Biochemist: The target is the peptidase C-terminal archaeal/bacterial domain-containing protein from Oceanidesulfovibrio, with this sequence: MMARPHCKASTWLLVAALLVAAQPSFAQQIDDARRRELVRHSTAAMADYAEDGYAIRELQMGALKTGESYYFTTQLSAGIDYVFYAAGDADLKGVEIRIFDENWQLVTADNRQLRQAEAMFQVFWSGSYHVQVTIADAGSEGAGWFLLTGYR

The starting design is an 84-residue minibinder: MKVKKEFDLGNMAESYRKLHELLEESEDNLEVVIYFLIGILKGLKPEKEIIRKKGADGKFYEIKIEKDKEKNKLIIEVEEIEEE

A model of the two together, with the target as the first chain:
């Protein structure tokens, strides 16, 4: 059985350029203050991970309601240590990350449902990996979220 | 408007801190910071690249990205343009 779970309200960030493609959709649903908070939070996080020796290679942003997930596929290389970090604006109360290999088998997760999530692992097999960000708890109108990917 | 910034490839933590601080200086800096972030993430790969996008504010932007290997710098220029 090769069925994939369908995202309840996924965004199109996977096929678009990082911030620019997400911003038109994001601006229609969220005011500039929310967009500003996501950029403020993500730049601080990117600085912290860069200080720890990570090279930042991807940043996605979006808005989702409680129970909704965002999926994207990324290429990872064997022997490399990767970090996936998700957080958001003040309305994000709980977030999860799950990472699957190309056969959709779970590799690692952070399902603590805190205001931030961090999944780290060293890749053994090079290939395509699927990353799922789930908004476990958000305000009544949803929350803004971001996901950065780093490696060292 | 036309803004050019150099980012030290040997100290990207400080580069991200500079963008964070630029965002804190004014609410009007949001789009500029976003496009510098895009430029950084794209520019870590090619020697030179030009990107043209329509911003969330309805304006059109051109992002020019260049690496200077002698100085270990990433040079990014963001300019508002007219769509043609």
């Amino acid at each position: 059985m090769m069925a994939r779970p369908h995202c309840k309200a996924s965004t199109w960030l996977l096929v678009a350029a990082l911030l620019v493609a997400a911003q038109p959709s994001f601006a229609q649903q969220i005011d500039d203050a929310r967009r500003r908070e996501l950029v403020r939070h993500s730049t601080a996080a990117m600085a912290d991970y860069a200080e720890d020796g990570y090279a930042i290679r991807e940043l996605q942003m979006g808005a989702l309601k409680t129970g909704e997930s965002y999926y994207f596929t990324t290429q990872l290389s064997a022997g490399i240590d990767y970090v996936f970090y998700a957080a958001g604006d003040a309305d994000l109360k709980g977030v999860e990350i799950r990472i699957f290999d190309e056969n959709w088998q779970l590799v690692t997760a952070d399902n603590r449902q805190l205001r931030q999530a961090e999944a780290m692992f060293q890749v053994f097999w090079s290939g395509s990996y699927h990353v799922q960000v789930t908004i476990a708890d958000a305000g009544s109108e949803g929350a803004g979220w971001f996901l950065l990917t780093g490696y060292r | 408007m036309k803004v050019k910034k150099e980012f030290d490839l040997g100290n990207m933590a400080e580069s991200y801190r500079k963008l964070h601080e630029l965002l804190e200086e004014s609410e009007d800096n949001l789009e500029v910071v976003i496009y510098f972030l895009i430029g950084i993430l794209k520019g870590l790969k090619p020697e030179k690249e030009i990107i043209r996008k329509k911003g969330a504010d309805g304006k059109f932007y051109e992002i020019k990205i260049e690496k200077d290997k002698e100085k270990n710098k990433l040079i990014i220029e963001v300019e508002e343009i007219e769509e043609e």

Structural biologist: All the structures and binding outcomes here are computed predictions rather than measurements.

Biochemist: The binder's loop residue Ala56 only grazes target Arg35. Should Ala56→Asn be avoided?

Structural biologist: Not necessarily; it's predicted to be neutral. Asparagine reaches further and rests against Arg35, but binder Glu31 now lies near the like-charged target Asp32, which may offset any gain. The starting design remains the parent sequence.

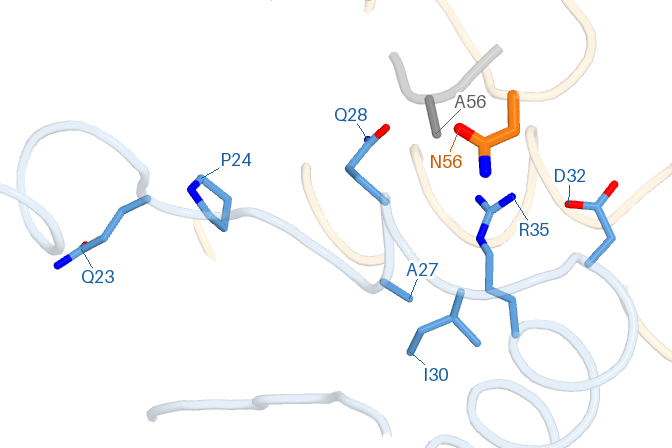
Ala56→Asn near target Gln28, Asp32 and Arg35, with the old side chain gray, the new one orange and target residues blue. The close-ups each come from a single predicted structure, whose polar contacts are dashed; some don't hold up in repeat predictions, and the text doesn't count them.

Biochemist: In the binder's first helix, Tyr16 packs against target Met46, Ala47, Ala50 and Ile56, and Leu23 against Arg36, Val39 and Arg40. What does Tyr16→Ile/Leu23→Met do to complex formation?

Structural biologist: It's predicted to be disfavoured, with no reliable pose, so the parent sequence stays. Isoleucine may cover that hydrophobic patch less well than a ring, though either edit could be responsible.

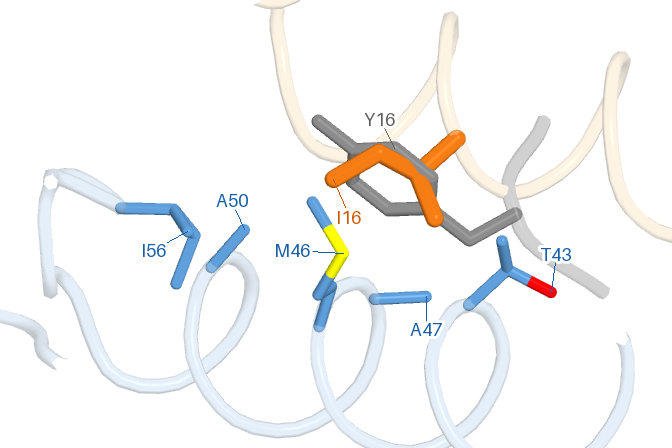
Tyr16→Ile beside target Met46, Ala47, Ala50 and Ile56.

Biochemist: Leu30, in the binder's second helix, lies against target Asp32, Arg35, Arg36 and Val39. Is Tyr16→Ile/Leu30→Gly an upgrade or a downgrade?

Structural biologist: A large predicted downgrade, and it's discarded. No dependable complex emerges. Glycine removes a packing side chain and tends to destabilize helices, which could compound the loss of the ring.

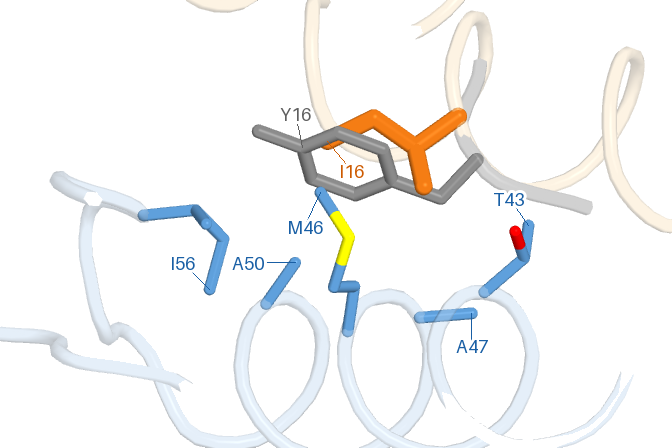
Tyr16→Ile with target Thr43, Met46, Ala47, Ala50 and Ile56.

Biochemist: Should Leu30→Met alone be avoided at that same contact?

Structural biologist: In this parent sequence, yes: predicted binding drops and the pose becomes uncertain, so leucine stays. Methionine is also hydrophobic, but its flexibility may steady this particular arrangement less well.

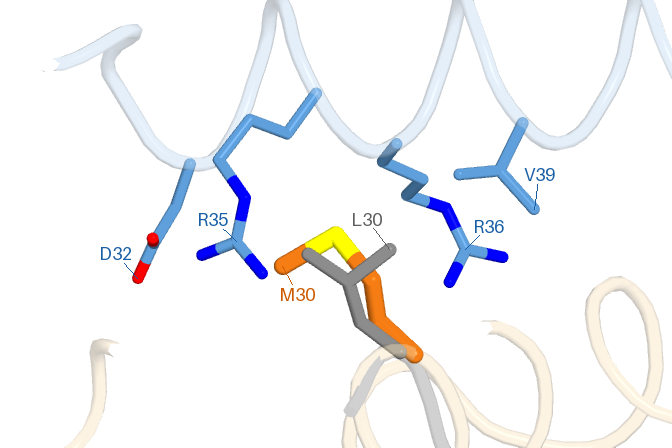
Leu30→Met among target Asp32, Arg35, Arg36 and Val39.

Biochemist: Also in the second helix, Glu31 forms a salt bridge with target Arg35, while Tyr35 has no stable contact. What's the forecast for Glu31→Gln/Tyr35→Met?

Structural biologist: Complex formation is predicted to be about unaffected, and neither edit is kept. Gln31 only brushes the arginine, and binder Met35 makes no lasting contact. The pose shifts and binder Ile34 packs against Arg35, perhaps compensating for the lost bridge.

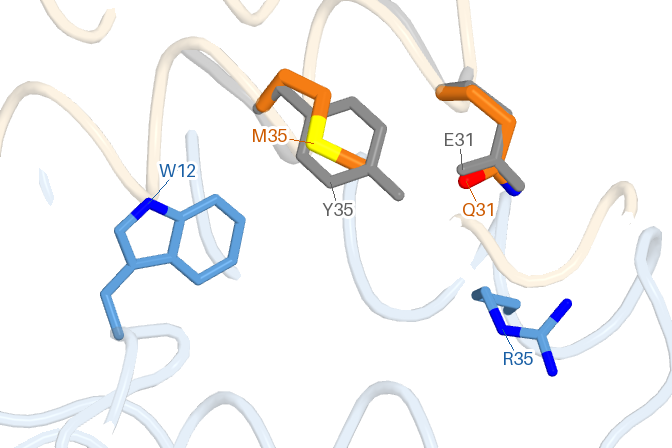
Glu31→Gln/Tyr35→Met with target Trp12 and Arg35, the old binder overlaid on the new pose.

Biochemist: In the first helix, Met12 skims target Ala50 and Arg17 forms a salt bridge with target Glu51. Is Met12→Asn/Arg17→Leu an upgrade or a downgrade?

Structural biologist: A predicted upgrade, and the new parent sequence. Asn12 still just skims Ala50, while Leu17 packs against target Ala47. The binder shifts, bringing its Asn11 against target Ala55 and Ile56, with a hydrogen bond to the Ile56 backbone. These contacts plausibly outweigh an exposed salt bridge, but neither edit can be credited alone.

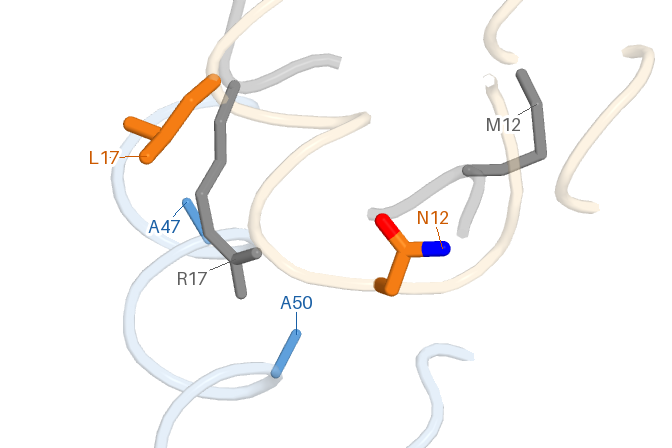
Met12→Asn/Arg17→Leu near target Ala47 and Ala50, the old binder overlaid on the new pose.

Biochemist: Binder Leu30 now touches target Arg35, Arg36 and Val39, and Glu49, in the second strand, has no steady contact. Should Leu30→Met/Glu49→Ala be avoided?

Structural biologist: Not necessarily; it's neutral in the prediction and isn't adopted. Met30 trades Val39 for target Asp32, Ala49 stays clear, and binder Leu37 loses target Leu59 as the pose moves. Methionine hurt earlier, so its effect seems to depend on the surrounding sequence.

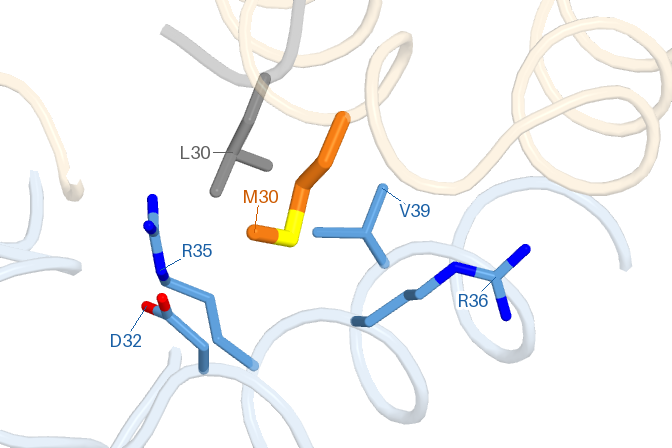
Leu30→Met beside target Asp32, Arg35, Arg36 and Val39.

Biochemist: Binder Tyr16 still covers the target's Met46 patch, and the loop residue Ser26 hydrogen-bonds through its backbone to target Arg36. How does Tyr16→Phe/Ser26→Tyr affect complex formation?

Structural biologist: It's predicted to be strongly disfavoured, with no trustworthy pose, and is dropped. Losing the hydroxyl at position 16 could matter, as could crowding the loop with a large ring.

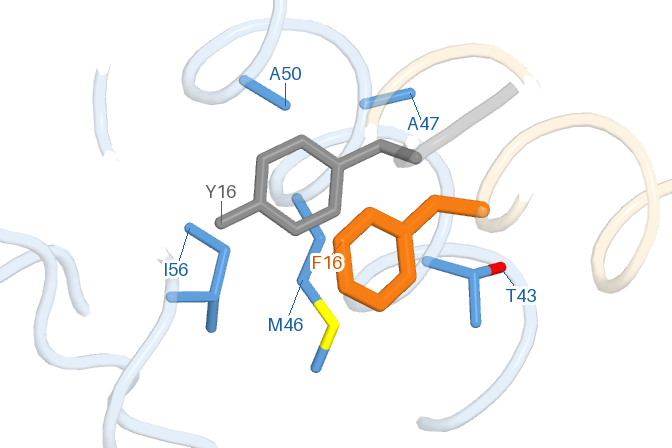
Tyr16→Phe against target Met46, Ala47, Ala50 and Ile56.

Biochemist: Ile34, in the second helix, packs against target Val39. Is Tyr16→Trp/Ile34→Trp an upgrade or a downgrade?

Structural biologist: Neither; it's a predicted sideways move, so the parent sequence stands. Trp16 keeps target Met46, Ala47 and Ile56 but loses Ala50, while Trp34 reaches both Val39 and Met61. In the shifted pose, binder Glu27 also meets target Arg36, and binder Leu41 meets Arg57. There seems to be room for larger rings, without a net benefit.

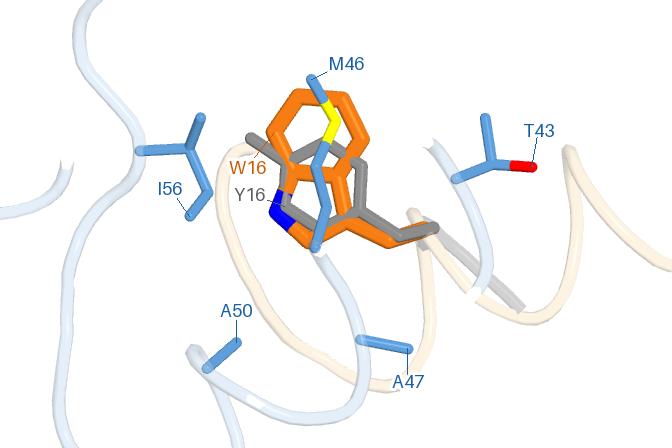
Tyr16→Trp beside target Met46, Ala47, Ala50 and Ile56.

Biochemist: Further along that second helix, Leu41 sits against target Ile56. Should Leu41→Trp be avoided?

Structural biologist: Yes, predicted binding falls sharply and no pose is convincing. Tryptophan is probably too bulky where the helix meets the target's strand, so leucine stays.

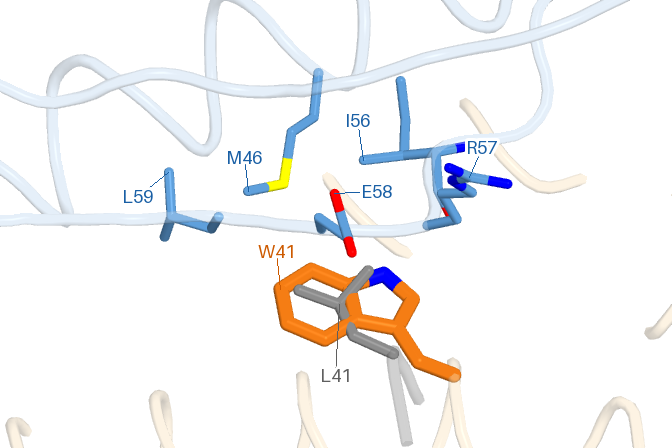
Leu41→Trp near target Met46, Ile56, Arg57 and Leu59.

Biochemist: Gly55, in the binder's second strand, has no consistent target contact. What do you expect from Gly55→Asn?

Structural biologist: Complex formation is predicted to suffer badly, with no settled pose, so glycine stays. The contacts don't explain this. The binder's own fold may need glycine's backbone freedom here.

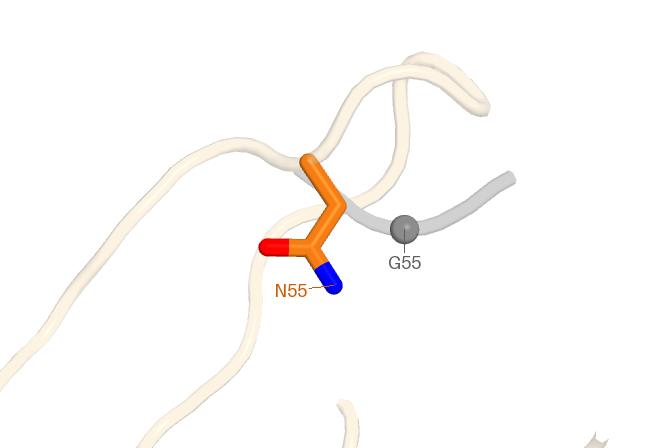
Gly55→Asn, the variant overlaid on the earlier pose, with no target residue near enough to draw.

Biochemist: Glu24, in the first helix, rests against target Arg40, while binder Glu49 has no stable contact. Is Glu24→Met/Glu49→Leu an upgrade or a downgrade?

Structural biologist: A steep predicted downgrade with no reliable pose, and it's rejected. Removing a negative charge beside the target's arginines may be costly. Position 49 accepted alanine in another pair, but that doesn't clear leucine.

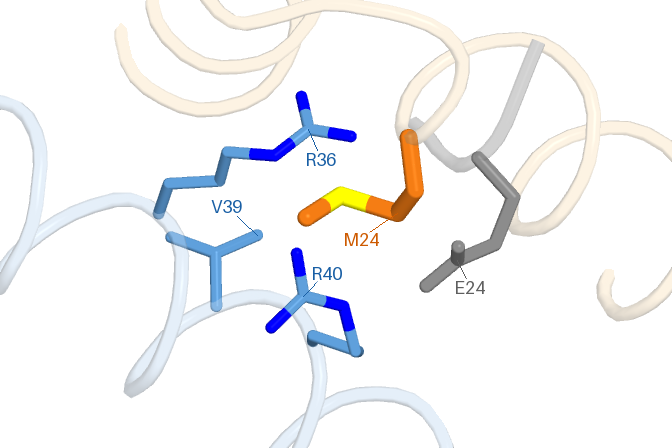
Glu24→Met near target Arg36, Val39 and Arg40, the variant overlaid on the earlier pose.

Biochemist: Binder Glu31 bridges to target Arg35 but also lies near Asp32, and binder Tyr16 remains on its hydrophobic patch. Should Tyr16→Phe/Glu31→Asp be avoided?

Structural biologist: Yes, predicted binding drops heavily and the pose is unresolved, so we keep the parent sequence. Aspartate may be too short for the bridge. Both phenylalanine variants fare badly, which casts suspicion on that edit, though it never appears alone.

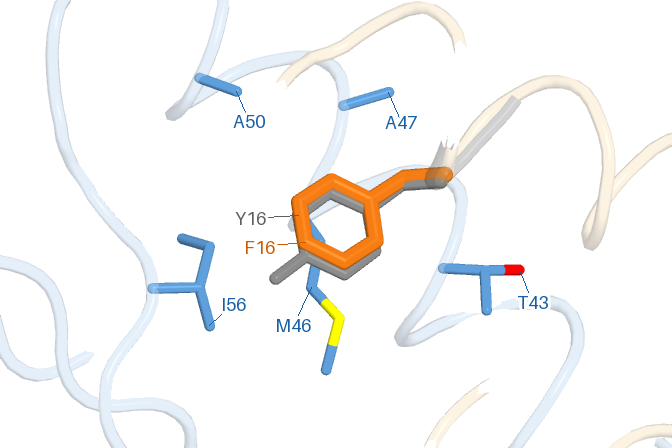
Tyr16→Phe with target Thr43, Met46, Ala47, Ala50 and Ile56.

Biochemist: Pro46 is in a binder loop, with no steady target contact. What does Pro46→Ile do to complex formation?

Structural biologist: It's predicted to be favoured, and this becomes the parent sequence. Ile46 makes no steady contact either, so the effect looks indirect: replacing a rigid proline may let the binder settle differently. In the new pose, binder Glu31 is no longer close to target Asp32, though binder Leu41 loses target Ile56.

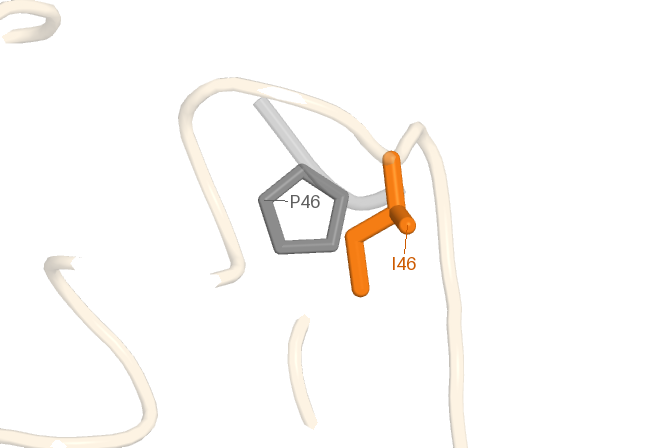
Pro46→Ile, the old binder overlaid on the new pose, with no target residue near enough to draw.

Biochemist: The binder's loop residue Asn11 now only lightly touches target Ala50, Tyr54 and Ala55. Is Asn11→Ile an upgrade or a downgrade?

Structural biologist: A large predicted downgrade, so asparagine stays. The pose moves and Ile11 finds no lasting contact. Such light contacts hardly explain the loss; asparagine may help shape the entry into the first helix, a job that suits branched isoleucine poorly.

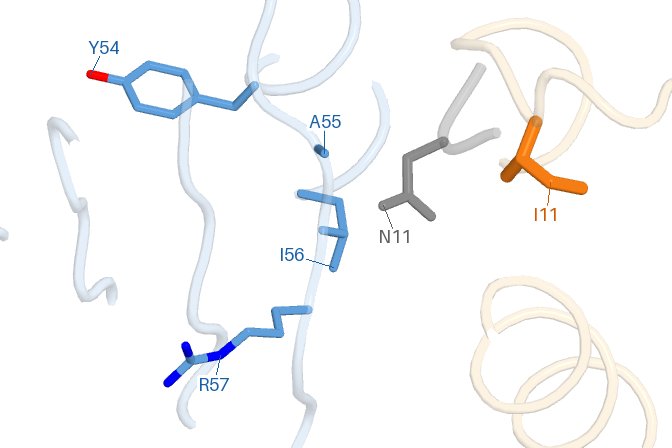
Asn11→Ile near target Tyr54, Ala55, Ile56 and Arg57.

Biochemist: Binder Leu30 lies against target Asp32, Arg35, Arg36 and Val39 again. Should Asn11→Ile/Leu30→Phe be avoided?

Structural biologist: Yes, predicted binding is far weaker, with no dependable pose, and it's set aside. Asn11→Ile is damaging enough alone, so we learn only that phenylalanine doesn't rescue it.

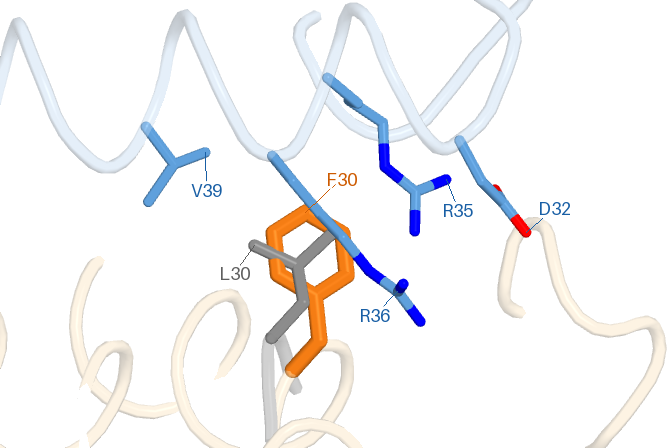
Leu30→Phe among target Asp32, Arg35, Arg36 and Val39.

Biochemist: His20, in the first helix, hydrogen-bonds to target Thr43 and the Arg40 backbone, and packs against Arg40 and Ala44. What's the forecast for His20→Ile?

Structural biologist: Complex formation is predicted to be heavily disfavoured, so histidine stays. Ile20 merely leans on Thr43, and although binder Leu41 regains target Ile56 in the shifted pose, the hydrogen bonds are gone. This spot probably needs a side chain that both packs and satisfies polar partners.

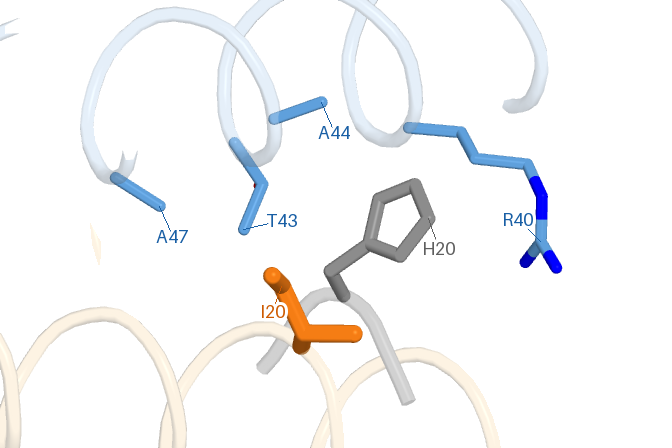
His20→Ile facing target Arg40, Thr43, Ala44 and Ala47.

Biochemist: Binder Asn12 grazes target Ala50, and Lys54, in the second strand, has no stable contact. Is Asn12→Lys/Lys54→Tyr an upgrade or a downgrade?

Structural biologist: Neither; predicted binding is about level, and the edits aren't kept. Lys12 still grazes Ala50, binder Tyr54 stays clear, and binder Leu41 picks up target Ile56. Both edited positions seem peripheral.

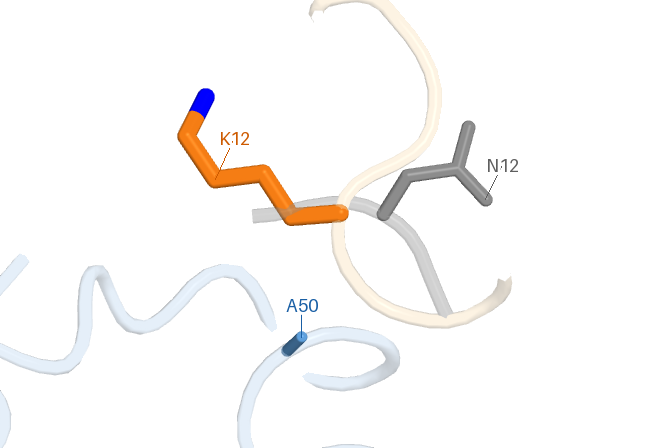
Asn12→Lys beside target Ala50, the old binder overlaid on the new pose.

Biochemist: Leu19, in the first helix, just brushes target Thr43, and Lys53, in the second strand, has no steady contact. Should Leu19→Ile/Lys53→Tyr be avoided?

Structural biologist: No, it boosts predicted binding and is carried forward. Ile19 packs against Thr43, while Tyr53 has no steady contact. As the pose shifts, binder Leu37 moves from target Met46 to Thr43, binder Lys45 hydrogen-bonds to the target's Arg57 backbone, and binder Glu24 leaves Arg40. Closer packing around Thr43 may explain the gain, but the edits aren't separated.

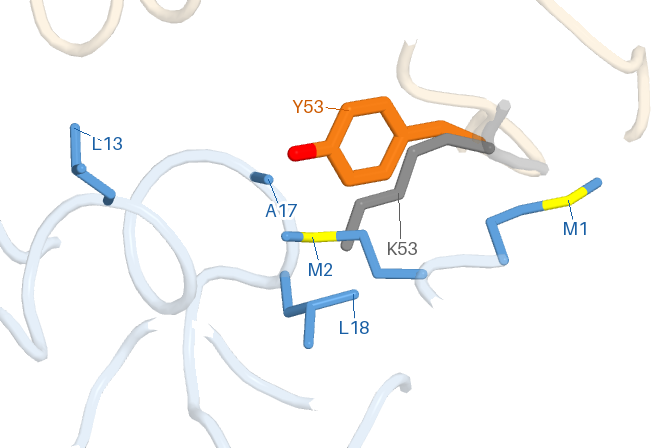
Lys53→Tyr with target Met1, Met2, Leu13, Ala17 and Leu18, the old binder overlaid on the new pose.

Biochemist: Which design comes out best overall?

Structural biologist: That one, carrying Met12→Asn/Arg17→Leu/Leu19→Ile/Pro46→Ile/Lys53→Tyr. Its modelled interface is confident, and it's predicted to bind far better than the start. Its sequence is: MKVKKEFDLGNNAESYLKIHELLEESEDNLEVVIYFLIGILKGLKIEKEIIRYKGADGKFYEIKIEKDKEKNKLIIEVEEIEEE

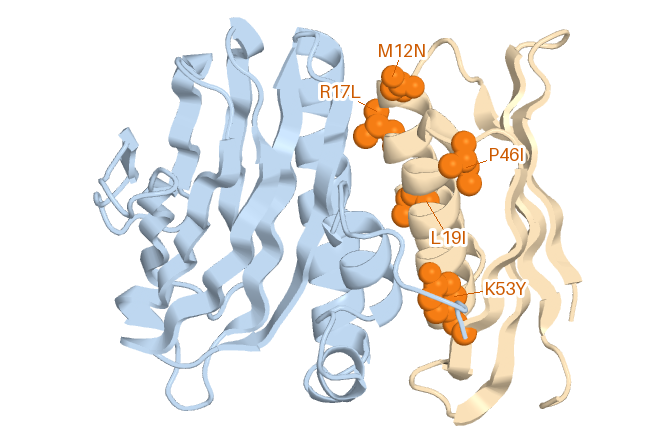
The final complex, target pale blue and binder pale orange, with side chains that differ from the start as orange spheres.

Biochemist: What does this target want from a binder?

Structural biologist: The predictions favour hydrophobic packing along the target's helical face, anchored by a few hydrogen bonds. Binder His20 supplies bonds to target Thr43 and the Arg40 backbone, with binder Ile19 and Leu37 packed around Thr43. Position 16 suits a large ring with a polar group, tyrosine or possibly tryptophan, over target Met46, Ala47, Ala50 and Ile56. Beside it, binder Ala13 and Leu17 cover target Ala47.

Leucines suit binder positions 23 and 30, against the target's stretch from Asp32 to Arg40, and position 41, against target Met46, Ile56 and Leu59. The backbone of binder Ser26 and Glu27 bonds to target Arg36. Salt bridges seem negotiable: binder Glu31 keeps its link to target Arg35, but a variant without it holds level, and the bridge to target Glu51 is lost in an improvement.

The predictions argue against isoleucine at binder positions 11 and 20, tryptophan at 41 and asparagine at 55. Isoleucine or phenylalanine at 16 is suspect, though only seen in pairs. They also favour isoleucine over proline at 46, so residues that shape the binder deserve attention even without a steady target contact.